User: A phenylalanine on one of the target's helices is ringed by side chains from my nanobody. The target is a META domain-containing protein from Rhodobacterales.

Target sequence: MPPVGAWVLQSDPSITLEVDAEFNFYGQGPCNRYFGRFEVVETGLRSGPIGATLMACPNLDQEFAYFSALEATRSTAVEDGQLVLRSAEGAALVFSPQP

Starting nanobody: EVQLVESGGGLVQPGGSLRLSCTASGMIFNIYEMGWYRQAPGNQRELAATIYDTGAKNYADSVKGRFTISRDKNTVYLQMNSLKPEDTAVYYCHLARVDDEDYYFSYWGQGTQVTVSS

Predicted complex (target, then binder):
């Protein structure tokens, strides 16, 4: 089931993630607003390409790294009220509900 | 659909060299950035080197002077010299392209393993 809601990244709450009932996601990245979609496949989840606005900023390499973590996501879970996105290698992004 | 195919990884002794290459297929237009990110087990992906459509280059501090990025059309290369055990990681090719509505789209390869050990 998609983790429908609005979320903020615990490591940097300026980064936001919203997920809808069709597994579309969007939000504010380190630099730009972004969007994409998870697809449910036989082995879990797989992200399609992530699109974003084109604002110049000094943190673009951090933005690409964040997008890579989203694209690496294979499963989602809500644990103790927190959204956890996990890759096959065990790396995780942890989000809290947006206040 | 853009597909990125990496090659050139492998096992090398400390002080050795490797040359990674990555070719984008599927479409050829408006490439804004191509680059290399690396990921050691348990860590997040981090920048190694990237090159922009302007020719500007950006390197992580840990690889400056040892790695050289270059691009020829749809192919990006990473020359890695003076390799250290700390460079051991999966290296992922990245490409960002601009569409005709001033958005960019980000694409990643499946990665190539680089192992530096004696």
């Amino acid at each position: 089931m998609p983790p429908v809601g609005a979320w903020v990244l615990q490591s940097d709450p300026s980064i936001t993630l919203e997920v809808d009932a069709e597994f579309n996601f969007y939000g504010q990245g380190p630099c730009n607003r972004y969007f994409g979609r998870f697809e449910v496949v036989e082995t879990g989840l797989r992200s399609g390409p992530i699109g974003a606005t084109l604002m110049a900023c000094p943190n673009l390499d951090q933005e690409f790294a964040y997008f890579s973590a989203l694209e690496a996501t294979r499963s989602t879970a809500v644990e103790d009220g927190q959204l956890v996105l996990r890759s096959a290698e065990g790396a995780a992004l942890v989000f809290s509900p947006q206040p | 659909e853009v597909q990125l195919v990496e090659s050139g990884g492998g096992l090398v002794q400390p002080g050795g060299s490797l040359r990674l290459s990555c070719t984008a297929s599927g479409m050829i237009f408006n490439i804004y950035e191509m680059g290399w990110y690396r990921q050691a087990p348990g860590n997040q992906r981090e920048l190694a080197a990237t090159i922009y459509d302007t020719g500007a280059k950006n390197y992580a501090d840990s690889v400056k002077g040892r790695f050289t990025i270059s691009r020829d059309k749809n192919t990006v290369y990473l020359q890695m010299n003076s390799l250290k055990p700390e460079d051991t990681a999966v290296y992922y090719c990245h490409l960002a392209r601009v569409d005709d509505e001033d958005y960019y789209f980000s694409y990643w390869g499946q990665g190539t393993q680089v192992t530096v050990s004696s």

How do they meet?

Model: That phenylalanine is the target's F64, numbering sequentially along each chain rather than by an antibody scheme. The nanobody's CDR3 loop runs alongside target residues P49 to L54, with backbone hydrogen bonds from binder Y104 to target A52 and from binder S106 to target I50. All structures and effects here come from a predictive model, with no binding measurements behind them.

User: For the opening round, I'm worried D102E/Y103A/Y104W/F105I might wreck binding. Should I be?

Model: Yes, binding is predicted to worsen sharply, and the model cannot place the nanobody reliably. Originally, binder Y103 and F105 both touch target F35, while Y104 reaches target L54, F64 and F67. Shrinking two rings and enlarging the third may spoil that fit, though no single mutation can be blamed.

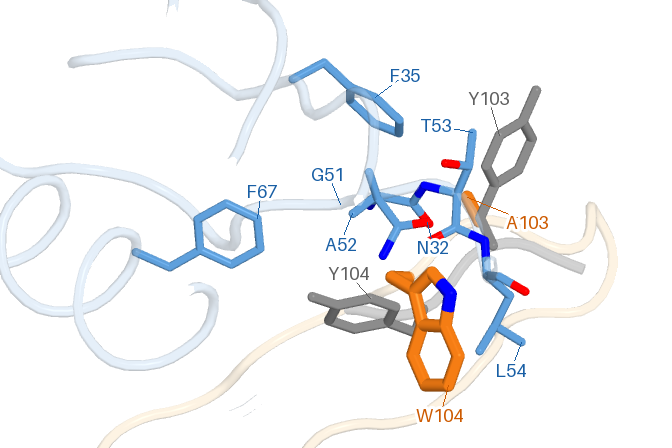
Y104W and Y103A overlaid on the starting pose near target F35, A52 and L54, with old side chains gray, new ones orange and target residues blue. Here and below, any dashes link polar atoms that lie close in one sampled model; a bond that most other predictions lack is treated as absent in the text.

User: Is the S106L variant a poorer binder than the starting design?

Model: No, it is predicted to bind far better and becomes the current lead. Serine offers only its backbone hydrogen bond to target I50. Leucine keeps that bond and nestles against target I50, F64 and F67, probably filling a hydrophobic space that serine leaves empty. The framework contacts shift too: binder Y37 moves from target F64 to S68, R45 and L47 let go of target S68 and D61, and Q39 and Q44 reach target E89 and A91.

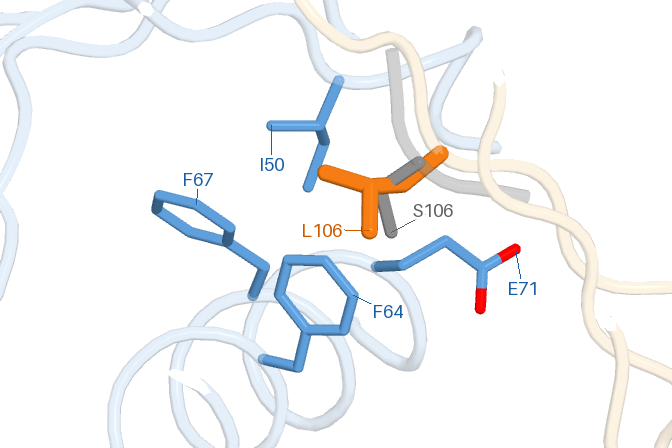
S106L with target I50, F64, F67 and E71.

User: How does Y104R change affinity?

Model: It probably lowers it a great deal. Arginine retains the backbone bond to target A52 and the contact with L54, but loses tyrosine's contact with target F64 and its hydrogen bond to E63. Several contacts elsewhere also go. Even with acidic E63 nearby, a flexible, charged side chain seems ill suited to this largely nonpolar spot.

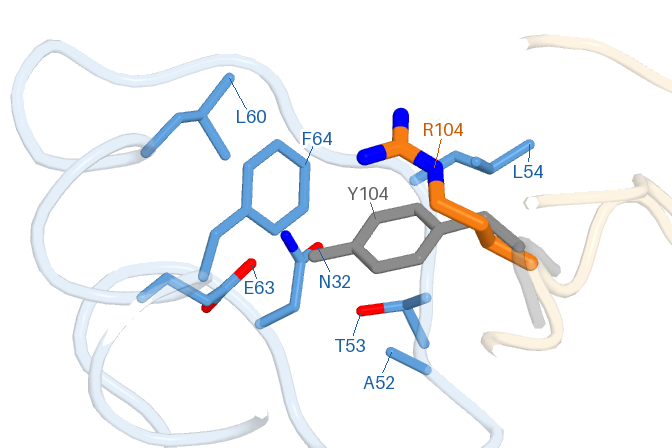
Y104R with target A52, L54, E63 and F64.

User: In the model, does D102G/L106P tighten or loosen the complex?

Model: It loosens the modelled complex greatly, leaving no dependable pose. Binder D102 only grazes the target, whereas L106 is closely engaged. Proline lacks both a backbone NH and leucine's reach, so it could disrupt the pairing with target I50 and the fit against F64 and F67. The glycine may also contribute.

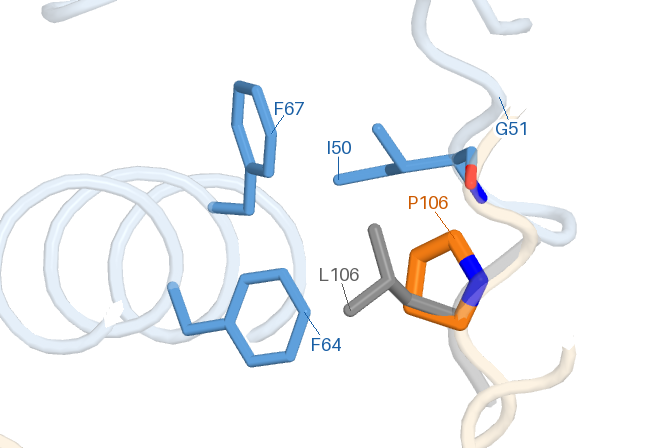
L106P overlaid on the lead's pose, near target I50, F64 and F67.

User: Imagine the current lead with D102G/F105L/L106S/Y107F. How would its affinity compare?

Model: Predicted affinity is much lower, with no trustworthy placement. Restoring serine removes the side chain that meets target I50, F64 and F67. The starting design docks with that serine, however, so the other mutations likely add to the damage, perhaps by removing the F105 ring from target F35 and G51.

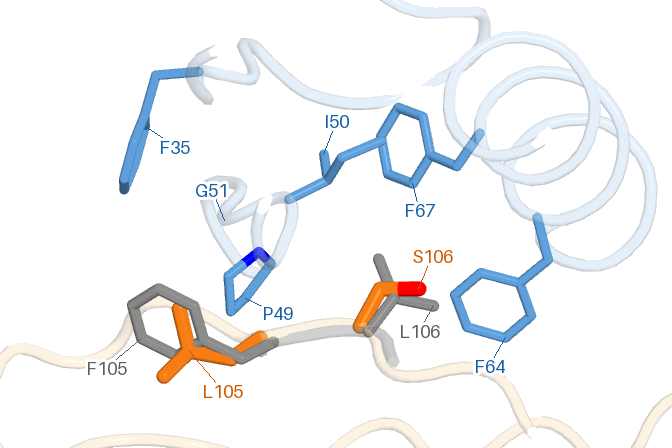
L106S and F105L with target F35, I50, F64 and F67.

User: Should I worry that Y104G might wreck binding?

Model: Yes, a large loss is predicted. The backbone bond to target A52 survives, but the side-chain contacts with L54, E63 and F64 vanish. Binder Y103 and L106 also slip off target A52 and I50, respectively. Backbone pairing alone appears insufficient here, and glycine may make the loop floppier.

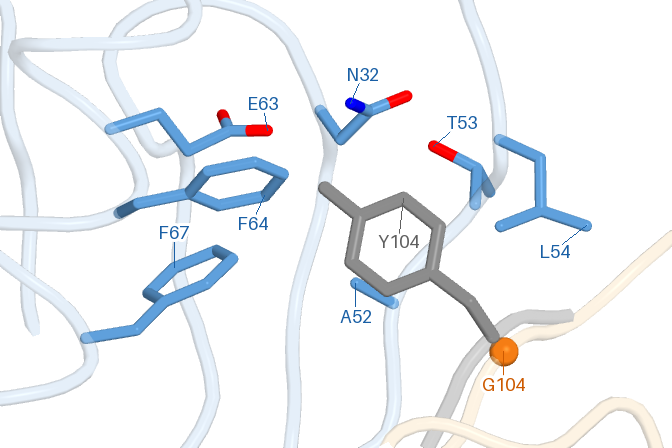
Y104G with target A52, L54, E63 and F64.

User: Is the E101F variant a poorer binder than the current lead?

Model: No, the two are predicted to be about equivalent, and the lead stays. Binder E101 merely brushes target L54, and phenylalanine finds no lasting partner, although neighboring D102 settles against L54. Extra hydrophobic bulk seems to achieve little without a surface to cover.

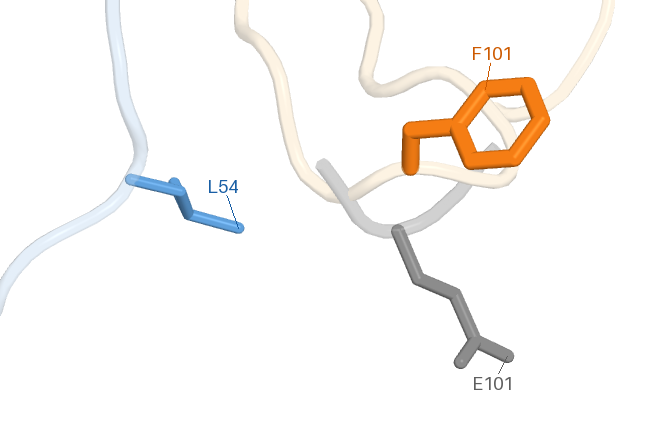
E101F with target L54.

User: How does D102R/Y104L change affinity?

Model: It probably raises it, and this variant becomes the current lead. Leucine preserves the backbone bond to target A52 and the contacts with L54 and F64, while giving up the hydrogen bond to E63, which therefore looks dispensable. Binder R102 stays as peripheral as the aspartate. A compact nonpolar side chain may fit better at 104, but the charge reversal could also matter, and the contacts don't settle it.

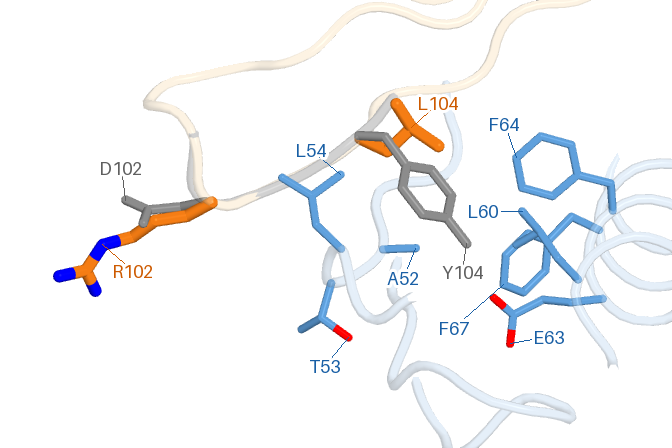
Y104L and D102R with target A52, T53, L54 and F64.

User: Does E33A/E101S/Y103E/L104F tighten or loosen the modelled complex?

Model: It loosens it considerably. In CDR1, A33 loses the glutamate's contact with target F64. Binder F104 also leaves F64, though it still meets L54. E103 trades target T53 for A52 and puts a charge beside F35, where a ring plausibly sits better. S101 makes no lasting contact. The loss could have several sources.

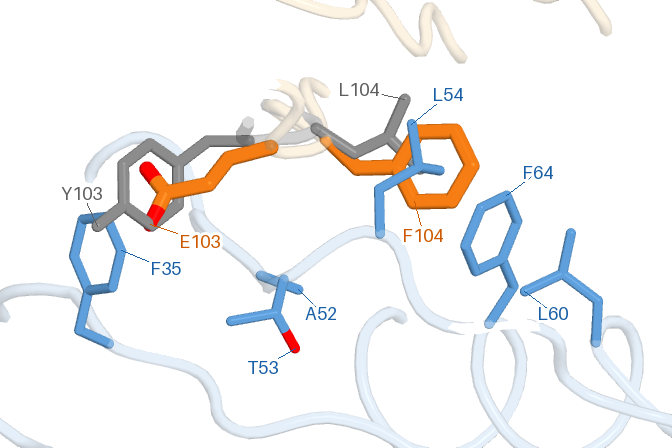
L104F and Y103E with target F35, A52, L54 and F64.

User: Suppose the current lead differs only by Y103F/L104D/F105D/L106W. How would affinity compare?

Model: It is expected to be far lower, and the model finds no convincing arrangement. Aspartates replace the binder side chains that cover target L54, F64 and F35, and burying charge against such residues is costly. Tryptophan may also be too large for the space by target F64 and F67.

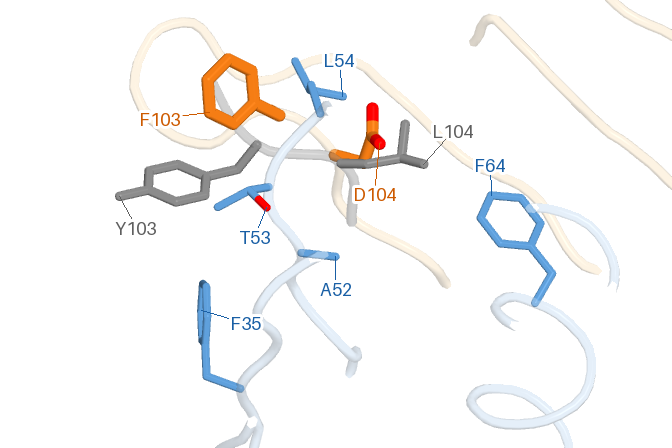
Y103F and L104D overlaid on the lead's pose, near target F35, L54 and F64.

User: I'm worried Y32L/K57T/L104I/Y107F might wreck binding. Should I be?

Model: No, the model expects it to enhance binding, so this becomes the current lead. Binder I104 keeps the backbone bond and lies against target A52 and L54, though no longer F64. F107 meets target P49 as tyrosine does. Positions 32 in CDR1 and 57 in CDR2 have no lasting contact before or after, and L106 loses its side-chain contact with target I50. Isoleucine's preference for an extended backbone might help, but the contacts don't explain the gain.

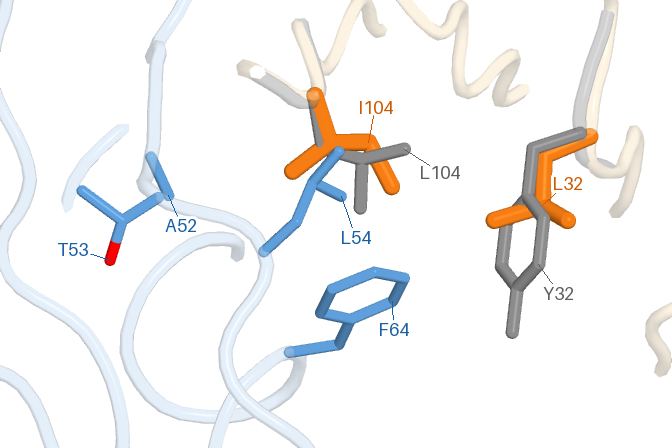
L104I and Y32L with target A52, T53, L54 and F64.

User: Is the Y103F/I104D variant a poorer binder than the current lead?

Model: Yes, far poorer in the prediction, with no reliable docking. Binder position 103, beside target F35 and T53, loses only a hydroxyl. The likelier culprit is aspartate replacing isoleucine against nonpolar target A52 and L54, though neither mutation is tested alone.

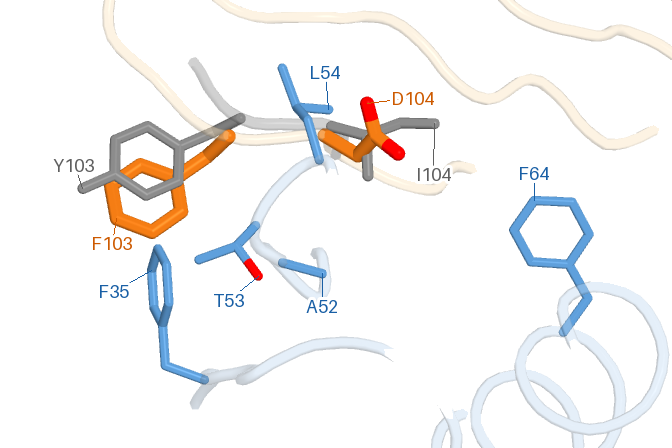
I104D and Y103F with target F35, A52, T53 and L54.

User: How does I104L/F107V change affinity?

Model: It probably lowers it steeply, although the contacts hardly show why. Binder L104 trades side-chain contact with target A52 for F64, and V107 still touches target P49. Since leucine serves well in an earlier lead, suspicion falls on valine, which may cover the proline less well than an aromatic ring.

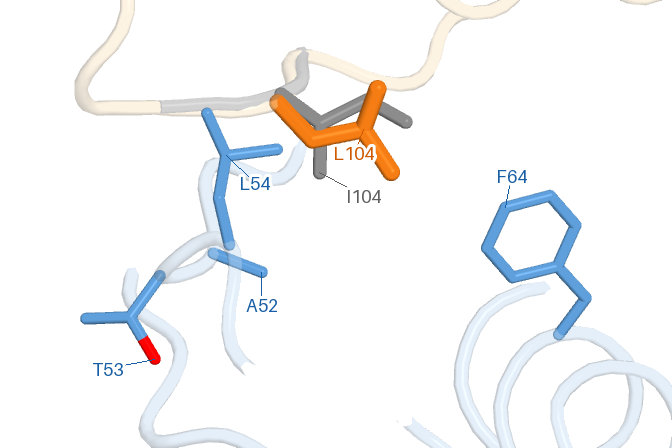
I104L with target A52, L54 and F64.

User: In the model, does L106A tighten or loosen the complex?

Model: It loosens it drastically, and the predicted pose becomes uncertain. Alanine could still make the backbone bond to target I50, but its methyl group is presumably too short to reach F64 and F67. As a lone mutation, it points directly to the value of leucine's side chain.

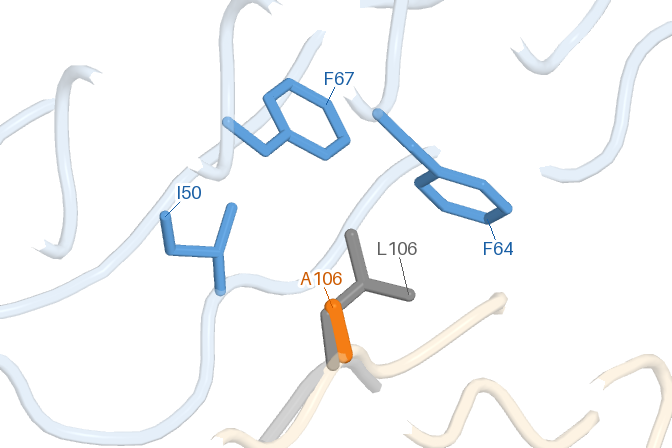
L106A with target I50, F64 and F67.

User: Imagine a version with Y103W/I104A. How would its affinity compare with the current lead's?

Model: Computed affinity is much lower. Binder W103 keeps target F35 and T53 and adds A52, while A104 retains only its backbone bond. Binder V98 now touches target L54, apparently without making up for isoleucine. This echoes glycine at 104, though the tryptophan cannot be cleared.

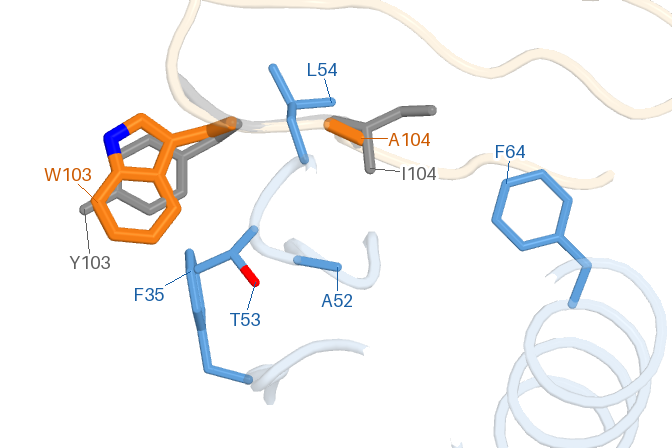
I104A and Y103W with target F35, A52, T53 and L54.

User: Should I worry that Y103R/I104G/L106I/F107I might wreck binding?

Model: Yes, predicted binding falls heavily, and no credible pose emerges. The binder loses the rings that face target F35 and P49, along with the side chain against L54, and changes shape beside F64 and F67. These losses probably compound, so the round says little about isoleucine at 106 by itself.

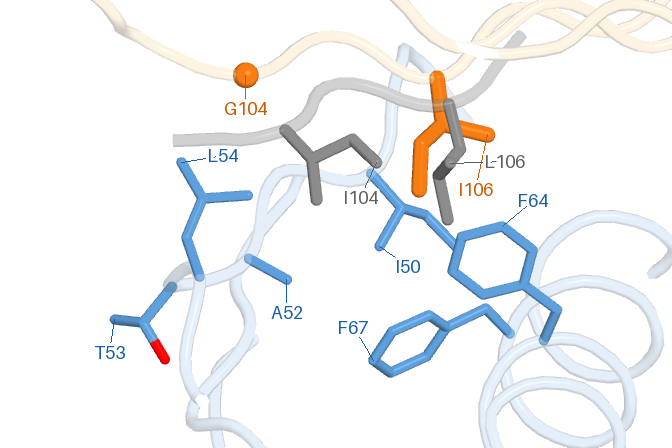
I104G and L106I overlaid on the lead's pose, near target I50, L54, F64 and F67.

User: Which design comes out best overall?

Model: The one carrying Y32L/K57T/D102R/Y104I/S106L/Y107F, which is predicted to bind far better than the start, with a confidently modelled interface.

Final sequence: EVQLVESGGGLVQPGGSLRLSCTASGMIFNILEMGWYRQAPGNQRELAATIYDTGATNYADSVKGRFTISRDKNTVYLQMNSLKPEDTAVYYCHLARVDDERYIFLFWGQGTQVTVSS

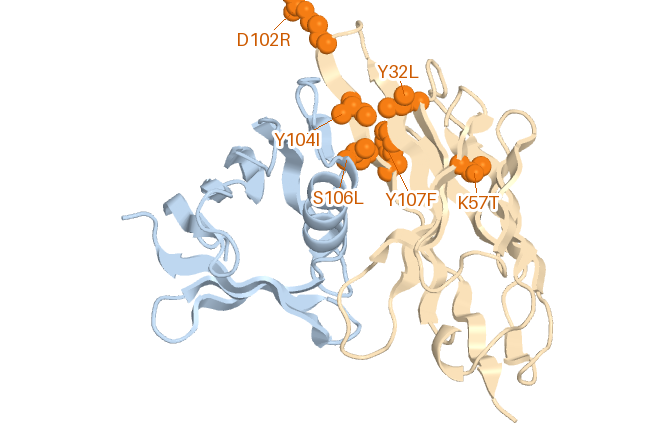
The whole final complex, with the target pale blue, the binder pale orange and side chains that differ from the start as orange spheres.

User: So what does this target want from a binder?

Model: The predictions favor a CDR3 that pairs its backbone with target I50 and A52 and covers the neighboring nonpolar surface. The clearest preference is leucine at binder 106, against target F64 and F67. Binder 104 does best with isoleucine or leucine against target L54, and tyrosine is workable. Every lead keeps rings at 103 and 105 by target F35, and at 107 by P49, although those positions only ever change alongside others.

The framework supplies a second surface, untested by mutation. Binder W108 rests on target F67, S68 and E71, R45 forms a salt bridge with target E71, and Q39 and Y92 hydrogen-bond to target S87 and E89, respectively.

The predictions argue against charged or tiny residues at binder 104, against shrinking 106 or making it proline, and, less firmly, against removing the flanking rings. Added bulk at peripheral 101 brings no predicted benefit, so hydrophobic side chains are best placed where the target has a surface to meet them.